# Reading a three-helix minibinder against a beta-barrel protein, swap by swap

The target is a calycin-like beta-barrel protein from Dysgonomonas, possibly a single domain of the full protein.

Target sequence: MKAISKIFGLMLTIAVAFSSCGGDDDNGDGKSEYTLKDAICKYSHDLGIASAGAQTITLQTTTNLDDMLKGYDYVAPITGGTMNLTKVTSIEIVGLKEGVVLQKFSLTINGVTKEFGDITTAKIELYNDVNLEYFKNVFNTMVSQKKLIVSATFTPSSKITDADALKVNFAFNGNFTYRK

Starting binder, 72 residues: ESRLLRQVRRIRRAVRRGMRLNRWQKEELRQVYAVLLIFREKYEAEGSPEAREDIREIRRSRRIIREILRMA

In silico complex, binder last:
């Protein structure tokens, strides 16, 4: 069996096709395509409910793409986008007390699930090829669905209270298109 | 051989045969070209013999991506 790179899971979305690249979809429709470049999509998922520890918790929130792009000046619905792979700002867990472990931490975002194991630090390593591919796929679903539906599932090693204000923060850098 | 290396070889072959890439396909290739350097430097700094094949595949993939972008 041929070894496909076991460490390197990054893939292209480009399909190889024998098609006319001069397929000119701007022909006569009167719309131009514009790019919102280097836009930062921010999102915060509040995990701060009380638990008795050792109990598995699942928390879900929904955020629209337009809300995450609040403050950018565009005048039509987003029609496409590409993640800036070298400019992803952060995926961070804020409010995690010293000594607390989020056991069996997983994210399901727009139906795409990834397990991260036990989380003991505030940062999820992004320049891991498996993680980067996951968040690249998440970004693509965000663009197509115009939203993020985020579920976080975990078992805390000890009690978490509302005062901890536990959160997962996302920041993505992307180039987005709209037509007008 | 990684999935990425197979993909970029297939794309190079198609571009040599006349396939044109739209600007988003070119942008994806530019982004992958850049991030592959970050992975290579990380693996080179780790110095693990297990990563040697991944480093070679990254170098090959970056070379092919550069060729594709020159042709397009």
């Amino acid at each position: 069996m041929k070894a496909i790179s076991k460490i390197f899971g990054l893939m292209l979305t480009i399909a190889v096709a024998f098609s006319s690249c001069g397929g000119d979809d701007d022909n006569g429709d009167g719309k131009s395509e514009y790019t919102l470049k280097d836009a930062i999509c921010k999102y915060s998922h509040d995990l701060g409910i009380a638990s008795a520890g050792a109990q598995t918790i699942t928390l879900q929130t929904t955020t629209n793409l337009d809300d995450m792009l609040k403050g950018y000046d565009y005048v039509a619905p987003i029609t496409g986008g590409t993640m800036n792979l070298t400019k992803v700002t952060s995926i961070e867990i804020v409010g995690l007390k010293e000594g607390v472990v989020l056991q069996k931490f997983s994210l399901t975002i727009n139906g795409v699930t990834k397990e991260f194991g036990d989380i003991t630090t505030a940062k999820i390593e992004l320049y891991n090829d498996v993680n980067l591919e996951y968040f690249k796929n998440v970004f693509n679903t965000m663009v197509s669905q115009k939203k993020l539906i985020v579920s976080a599932t975990f078992t805390p090693s000890s009690k978490i209270t509302d005062a901890d204000a536990l959160k997962v923060n996302f920041a993505f850098n992307g180039n987005f298109t709209y037509r007008k | 051989e990684s999935r990425l290396l197979r993909q970029v070889r297939r794309i190079r072959r198609a571009v040599r045969r006349g396939m044109r890439l739209n600007r988003w396909q070119k942008e994806e290739l530019r982004q992958v070209y850049a991030v592959l350097l970050i992975f290579r430097e990380k693996y080179e700094a780790e110095g693990s013999p297990e990563a040697r094949e991944d480093i070679r595949e990254i170098r090959r993939s970056r070379r092919i991506i550069r060729e594709i972008l020159r042709m397009a």

Every structure and every binding effect described here was computed, not measured in a laboratory.

1. The first design carried Q31F and K42M, both on the binder's helix 2. Q31 hydrogen bonded to the target's N84 and to the backbone of L85, and packed against both residues. K42 formed a salt bridge with the target's E125 and a hydrogen bond to the backbone of Y127. The pair underperformed the parent sequence in silico, and the model gave no trustworthy placement for either new side chain. Both swaps replace polar groups with hydrophobic ones that cannot make those bonds, which probably counted against them.

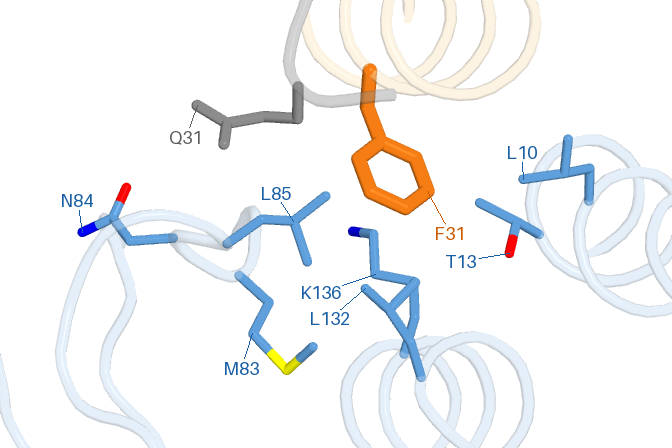
Q31F near the target's N84 and L85, with the old side chain in gray, the new one in orange and target residues in blue. Only one of the repeated predictions is pictured each time, with dashes for its possible hydrogen bonds; the text follows the consensus of the predictions, so the two can differ.

2. Next came L4F on helix 1 and R23H on helix 2. L4 sat against the target's F8 and L12, while R23 made a salt bridge with E33. Predicted binding was reduced, so the parent sequence stayed as it was. Neither new residue could be placed with confidence. Histidine is shorter than arginine and often uncharged, so a weaker pairing with E33 is a plausible cause, though L4F may have contributed.

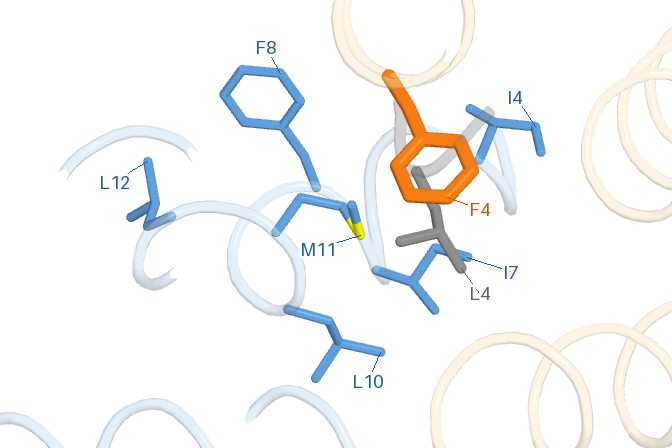
L4F beside the target's F8 and L12.

3. This design combined E28M and L36Y, both on helix 2. E28 was a busy residue: it hydrogen bonded to the target's T13 and to the backbone of T13 and I14, formed a salt bridge with K136, and packed on L12 and T13. L36 packed on F8. The calculation disfavored the pair and offered no dependable view of the new contacts. Methionine carries no charge to offer K136, which may explain part of the loss.

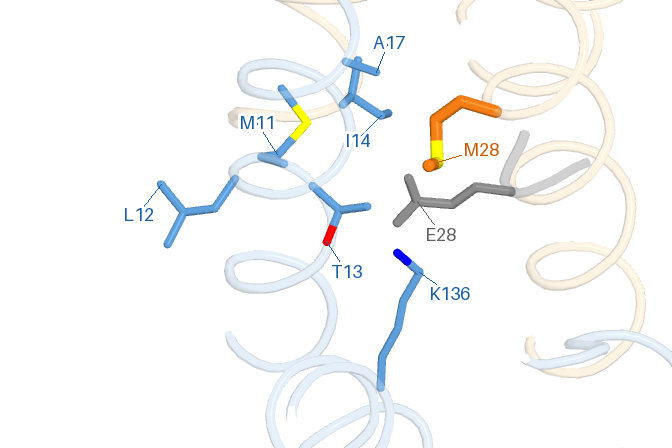
E28M near the target's L12, T13, I14 and K136.

4. Here W24N on helix 2 was paired with R62M on helix 3. W24 packed on the target's T82, N175 and T177, whereas R62 had no steady contact with the target. This design ranked worse than the parent sequence. Without a reliable pose for either residue, the contacts don't show which swap was responsible.

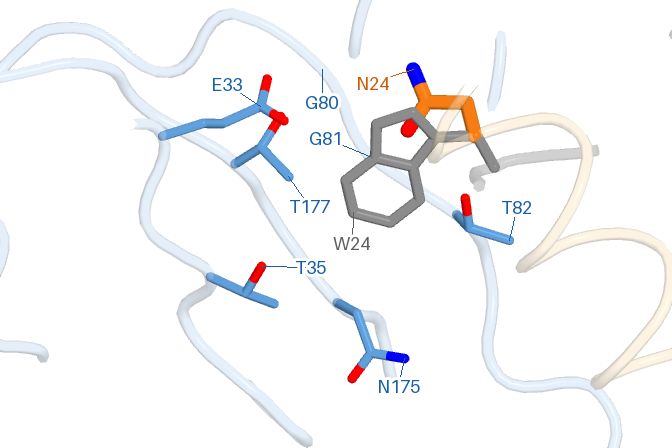
W24N near the target's T82, N175 and T177.

5. W24N appeared again, now with E57M on helix 3. W24 still had its packing on T82, N175 and T177 to lose, and E57 had no steady target contact. This time the design outperformed the parent sequence in silico, so both swaps were carried forward. N24 hydrogen bonded to T177, and its backbone did the same with T82. M57 touched nothing steadily. Asparagine's polarity suits those threonines, but W24N had also been in the previous, weaker design, so the choice of partner evidently mattered.

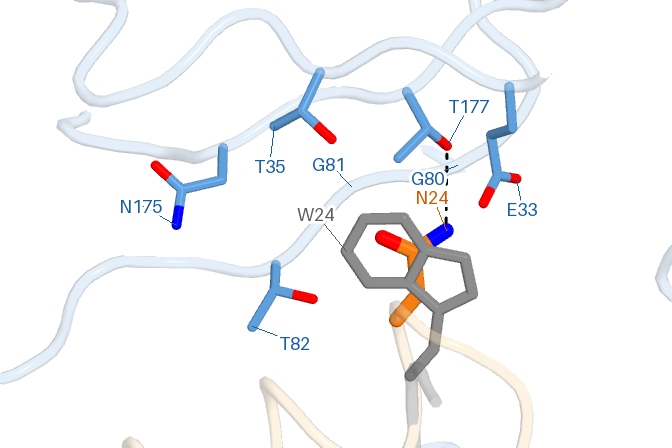
W24N, here paired with E57M, near the target's T82, N175 and T177.

6. Two neighbors on helix 2 changed together: E27R and E28D. E27 packed on the target's T82. E28 still held T13 and its backbone, the salt bridge with K136, and packing on L12, T13 and K136. The design was predicted to bind far worse, and neither new side chain had a confident position. Aspartate keeps the negative charge but is shorter, so it may not reach everything glutamate did. The charge reversal at position 27 could equally be to blame.

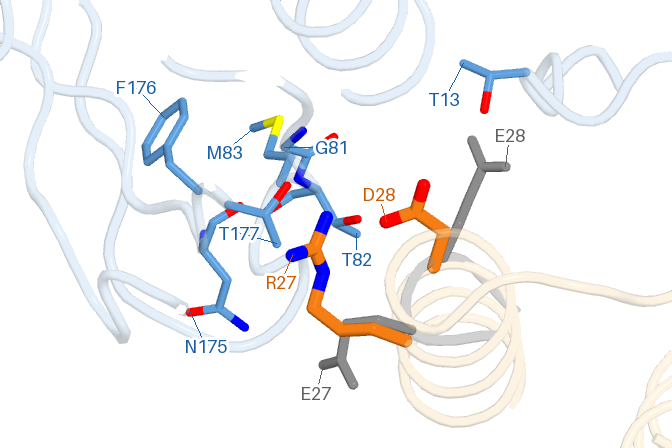
E27R and E28D, laid onto the parent pose, near the target's T13, T82 and N175.

7. On helix 1, V8A was joined by R10Q. V8 made only slight contact with the target's L12, and R10 packed on V16. The calculation favored this design by a wide margin, and both swaps joined the parent sequence. A8 still grazed L12, while Q10 touched V16 only lightly. Elsewhere, the binder's Y43 gained packing on F8 and Q7 lost its packing on M11. These small changes don't account for so large a gain. Removing a charge beside hydrophobic V16 may have helped.

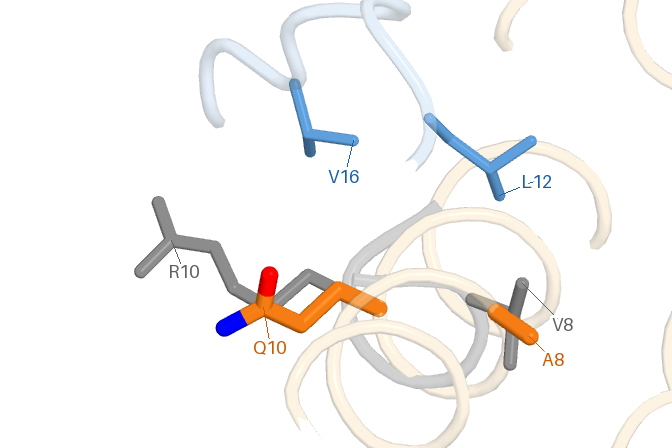
V8A and R10Q near the target's L12 and V16.

8. R23Q and K42Y, both on helix 2, came next. R23 packed on the target's E33, formed a salt bridge with it and hydrogen bonded to T35. K42 hydrogen bonded to the backbone of Y127. The design ranked far worse, with neither Q23 nor Y42 keeping a steady target contact. The binder's L4 and L36 also came away from F8, although S2 now packed there. Glutamine has no charge to pair with E33, a likely part of the loss.

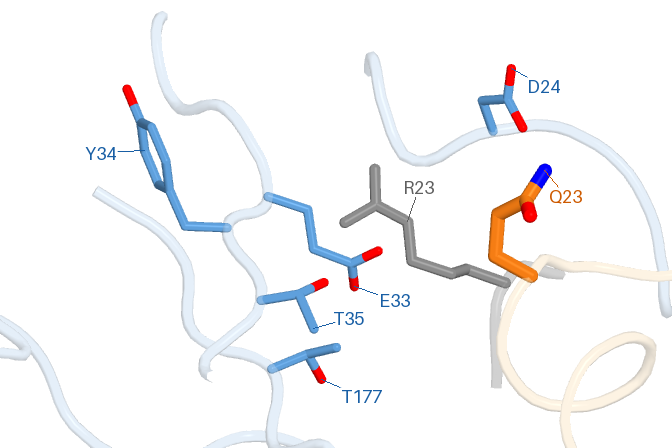
R23Q near the target's E33 and T35.

9. This design placed E27P in helix 2 and I58F in helix 3. E27 packed on the target's T82, and I58 only brushed F8. Predicted binding was much reduced, with no dependable pose for either new residue. Proline in the middle of a helix tends to disrupt it, which is the simplest explanation, but the effect of I58F was not separated out.

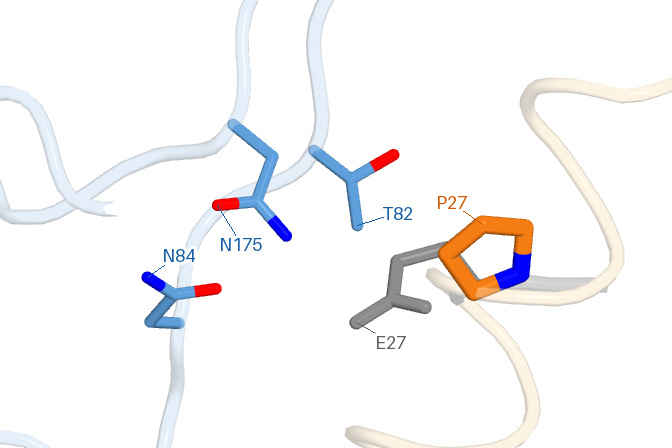
E27P, laid onto the parent pose, near the target's T82 and N175.

10. R17L, near the end of helix 1, was combined with E53R on helix 3. R17 packed on the target's F18, and E53 had no steady contact. Against the parent sequence, the pair was predicted to bind worse. L17 still packed on F18, and R53 lightly touched A3 and S5. However, the binder's F39 and Y43 both lost their packing on F8, and A14 lost V16. The local contacts at the two swapped positions don't explain the result.

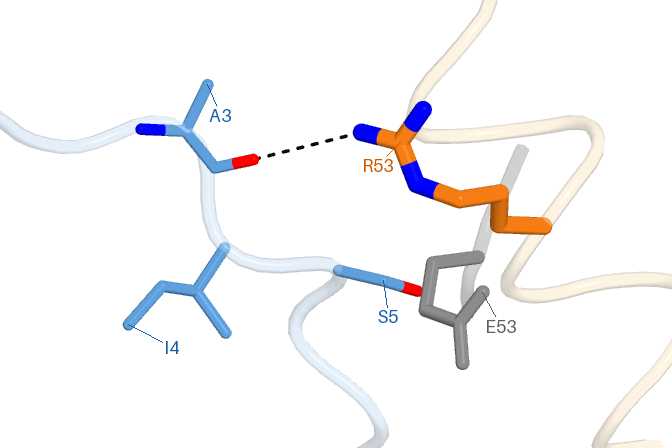
E53R near the target's A3 and S5.

11. R17M was tested alongside E28A on helix 2. As before, R17 rested on the target's F18, while E28 bonded to T13 and its backbone and paired with K136. The design underperformed by a large margin, and the model was unsure of both new side chains. Alanine can supply neither the hydrogen bonds nor the charge of glutamate, so losing E28 is a reasonable suspect.

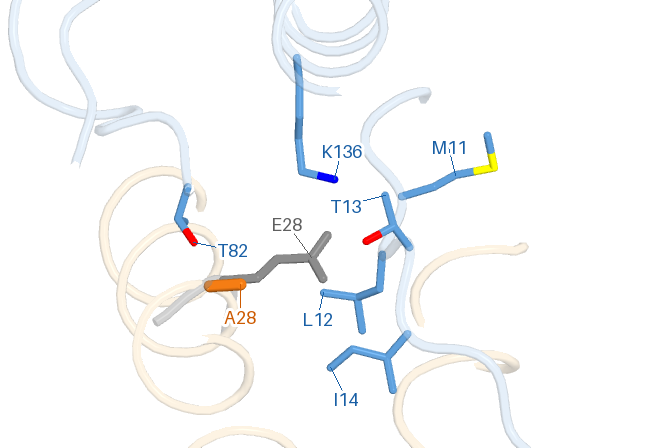
E28A, laid onto the parent pose, near the target's L12, T13 and K136.

12. L21M, in the loop between helices 1 and 2, accompanied Q31M on helix 2. L21 made slight contact with the target's I14. Q31 hydrogen bonded to N84 and to the backbone of L85. The calculation strongly disfavored the pair, again without a confident pose at either position. Methionine, like the phenylalanine tried earlier at position 31, cannot replace glutamine's hydrogen bonds.

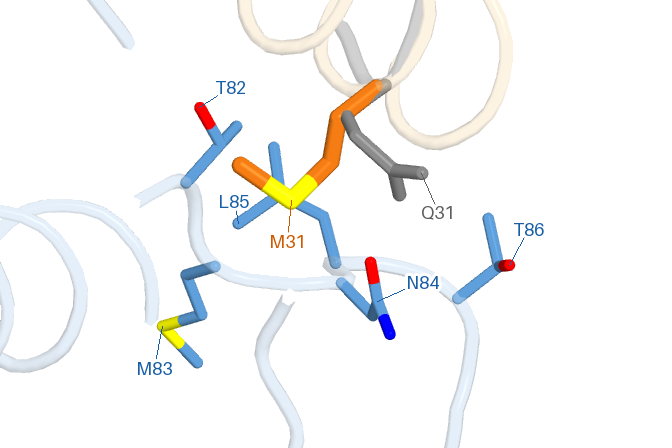
Q31M, laid onto the parent pose, near the target's N84 and L85.

13. A8L on helix 1 and I58L on helix 3 were tried together. A8 grazed the target's L12, and I58 grazed F8. This design ranked far below the parent sequence, and neither leucine could be placed reliably. The larger side chain at position 8 may have been hard to fit, but the contacts cannot confirm that.

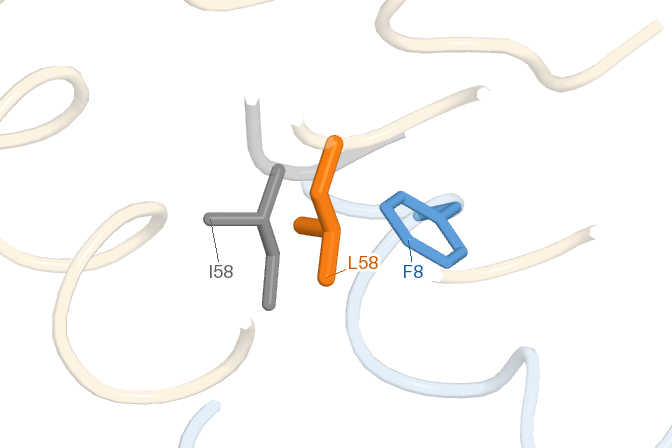
I58L near the target's F8.

14. Two helix 1 swaps followed, Q10Y and R17I. Q10 lay lightly against the target's V16, and R17 packed on F18. In silico, the design did much worse than its parent. Y10 now packed on F18, but I17 had no steady contact. The binder also lost R3 from M11, A14 from V16 and Y43 from F8. Tyrosine's bulk may have disturbed this side of the interface.

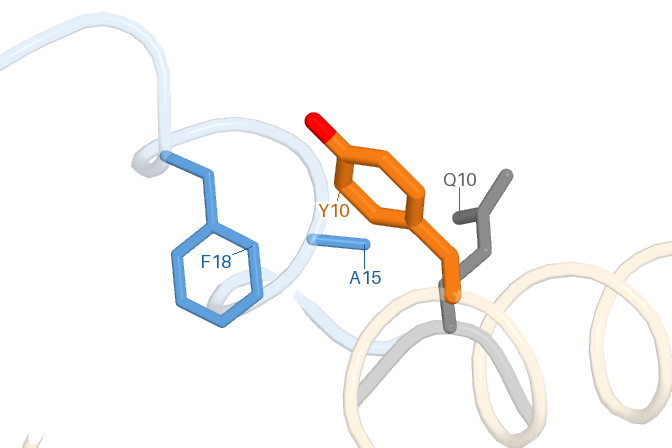
Q10Y near the target's A15 and F18.

15. E44R sits toward the end of helix 2, and E50P near the start of helix 3. E44 had no steady target contact, while E50 only skimmed A3. The design ranked better than the parent sequence, and both swaps were kept. Neither R44 nor P50 touched the target steadily, though I11 gained packing on L12 and N24 gained a hydrogen bond to T82. Proline is usually well tolerated at the start of a helix, so any benefit may come from the binder's own fold.

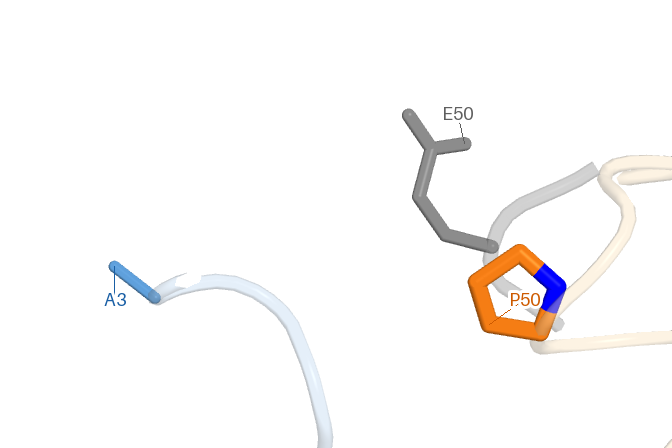
E50P near the target's A3.

16. Q7Y on helix 1 was paired with F39W on helix 2. Q7 packed on the target's M11 and L12 and hydrogen bonded to the backbone of L12. F39 packed on F8, Y127, N128, D129 and L132. Predicted binding fell sharply, and the whole pose shifted. Y7 packed on M11, L12 and A15 but lost the backbone bond, while W39 gave up F8 and Y127 for I7 and L10. Tryptophan's extra size may have forced some of this rearrangement.

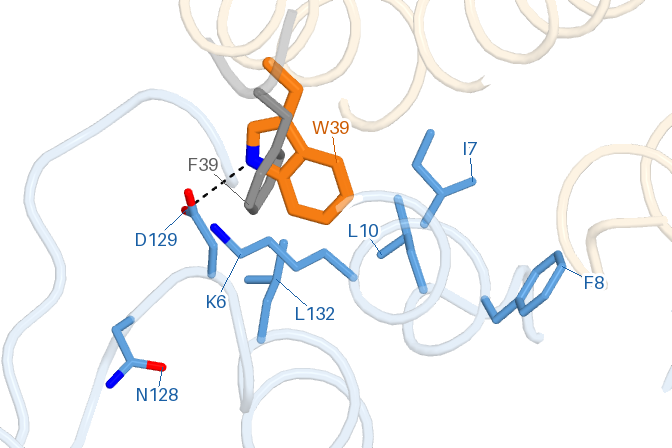
F39W near the target's F8, L10, D129 and L132.

17. Q25V and V32T both fell on helix 2. Q25 packed on the target's I14, and V32 on L12. The calculation placed this design far behind the parent sequence. V25 lost I14 and merely grazed A17, whereas T32 still packed on L12. N24's backbone bond to T82 also disappeared. Threonine is more polar than valine and so less suited to a hydrophobic neighbor, but the contacts don't settle which swap did more harm.

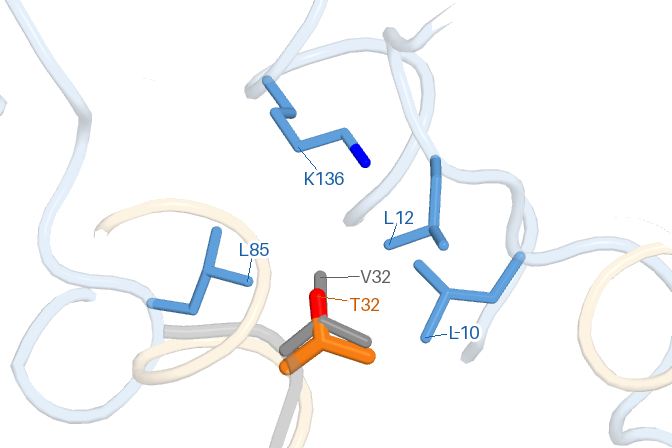
V32T near the target's L12.

18. The last design joined I11A on helix 1 to N24Q on helix 2. I11 packed on the target's L12, I14 and V16. N24 packed on G81 and hydrogen bonded to T82 and T177, with a further bond from its backbone to T82. The result was a much worse ranking and a shifted pose. A11 packed only on F18, and Q24 was left with a bond to the backbone of G81. Alanine offers far less hydrophobic surface than isoleucine, a likely contributor.

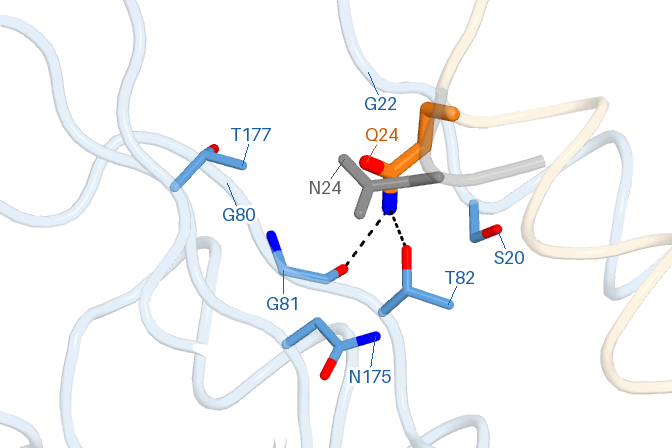
N24Q near the target's G81, T82 and T177.

The best design overall was therefore the one from the fifteenth paragraph, carrying W24N, E57M, V8A, R10Q, E44R and E50P. It ranked far better than the starting binder.

Final sequence: ESRLLRQARQIRRAVRRGMRLNRNQKEELRQVYAVLLIFREKYRAEGSPPAREDIRMIRRSRRIIREILRMA

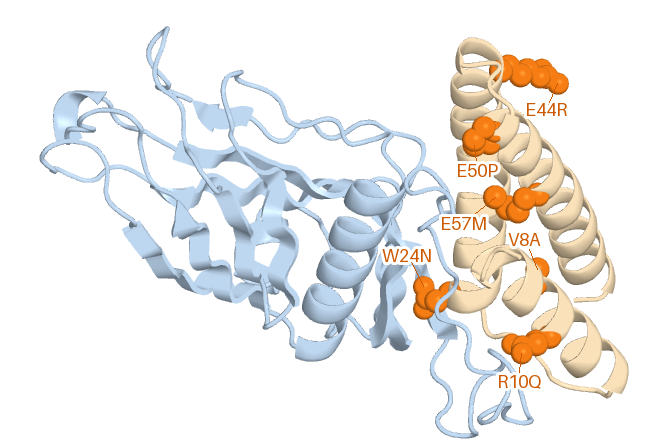
The whole final complex, with the target in pale blue, the binder in pale orange and the side chains that differ from the start as orange spheres.

**What this target wants from a binder**

The predictions favor a hydrophobic face for the target's stretch from F8 to V16: L4, I11, L29, V32 and L36, with F39 reaching on to Y127 and L132. The swaps tried at L4, I11, V32, L36 and F39 all ranked worse, though always with a partner.

Around that face, specific polar side chains appear to matter. E28 serves T13 and K136, and methionine, aspartate and alanine all fell short there. R23 pairs with E33, Q31 holds the backbone of L85, and K42 holds that of Y127; two replacements at each fared worse. At position 24, asparagine suits T82 and T177, provided its partner swap is favorable.

At positions 8 and 10, the predictions favor alanine and glutamine over the original valine and arginine, and over the bulkier leucine and tyrosine. They also favor keeping R17 over leucine, methionine or isoleucine. Proline belongs near a helix start, if anywhere, not in the middle of helix 2. Because every design changed two residues at once, these remain leanings rather than proven rules for single positions.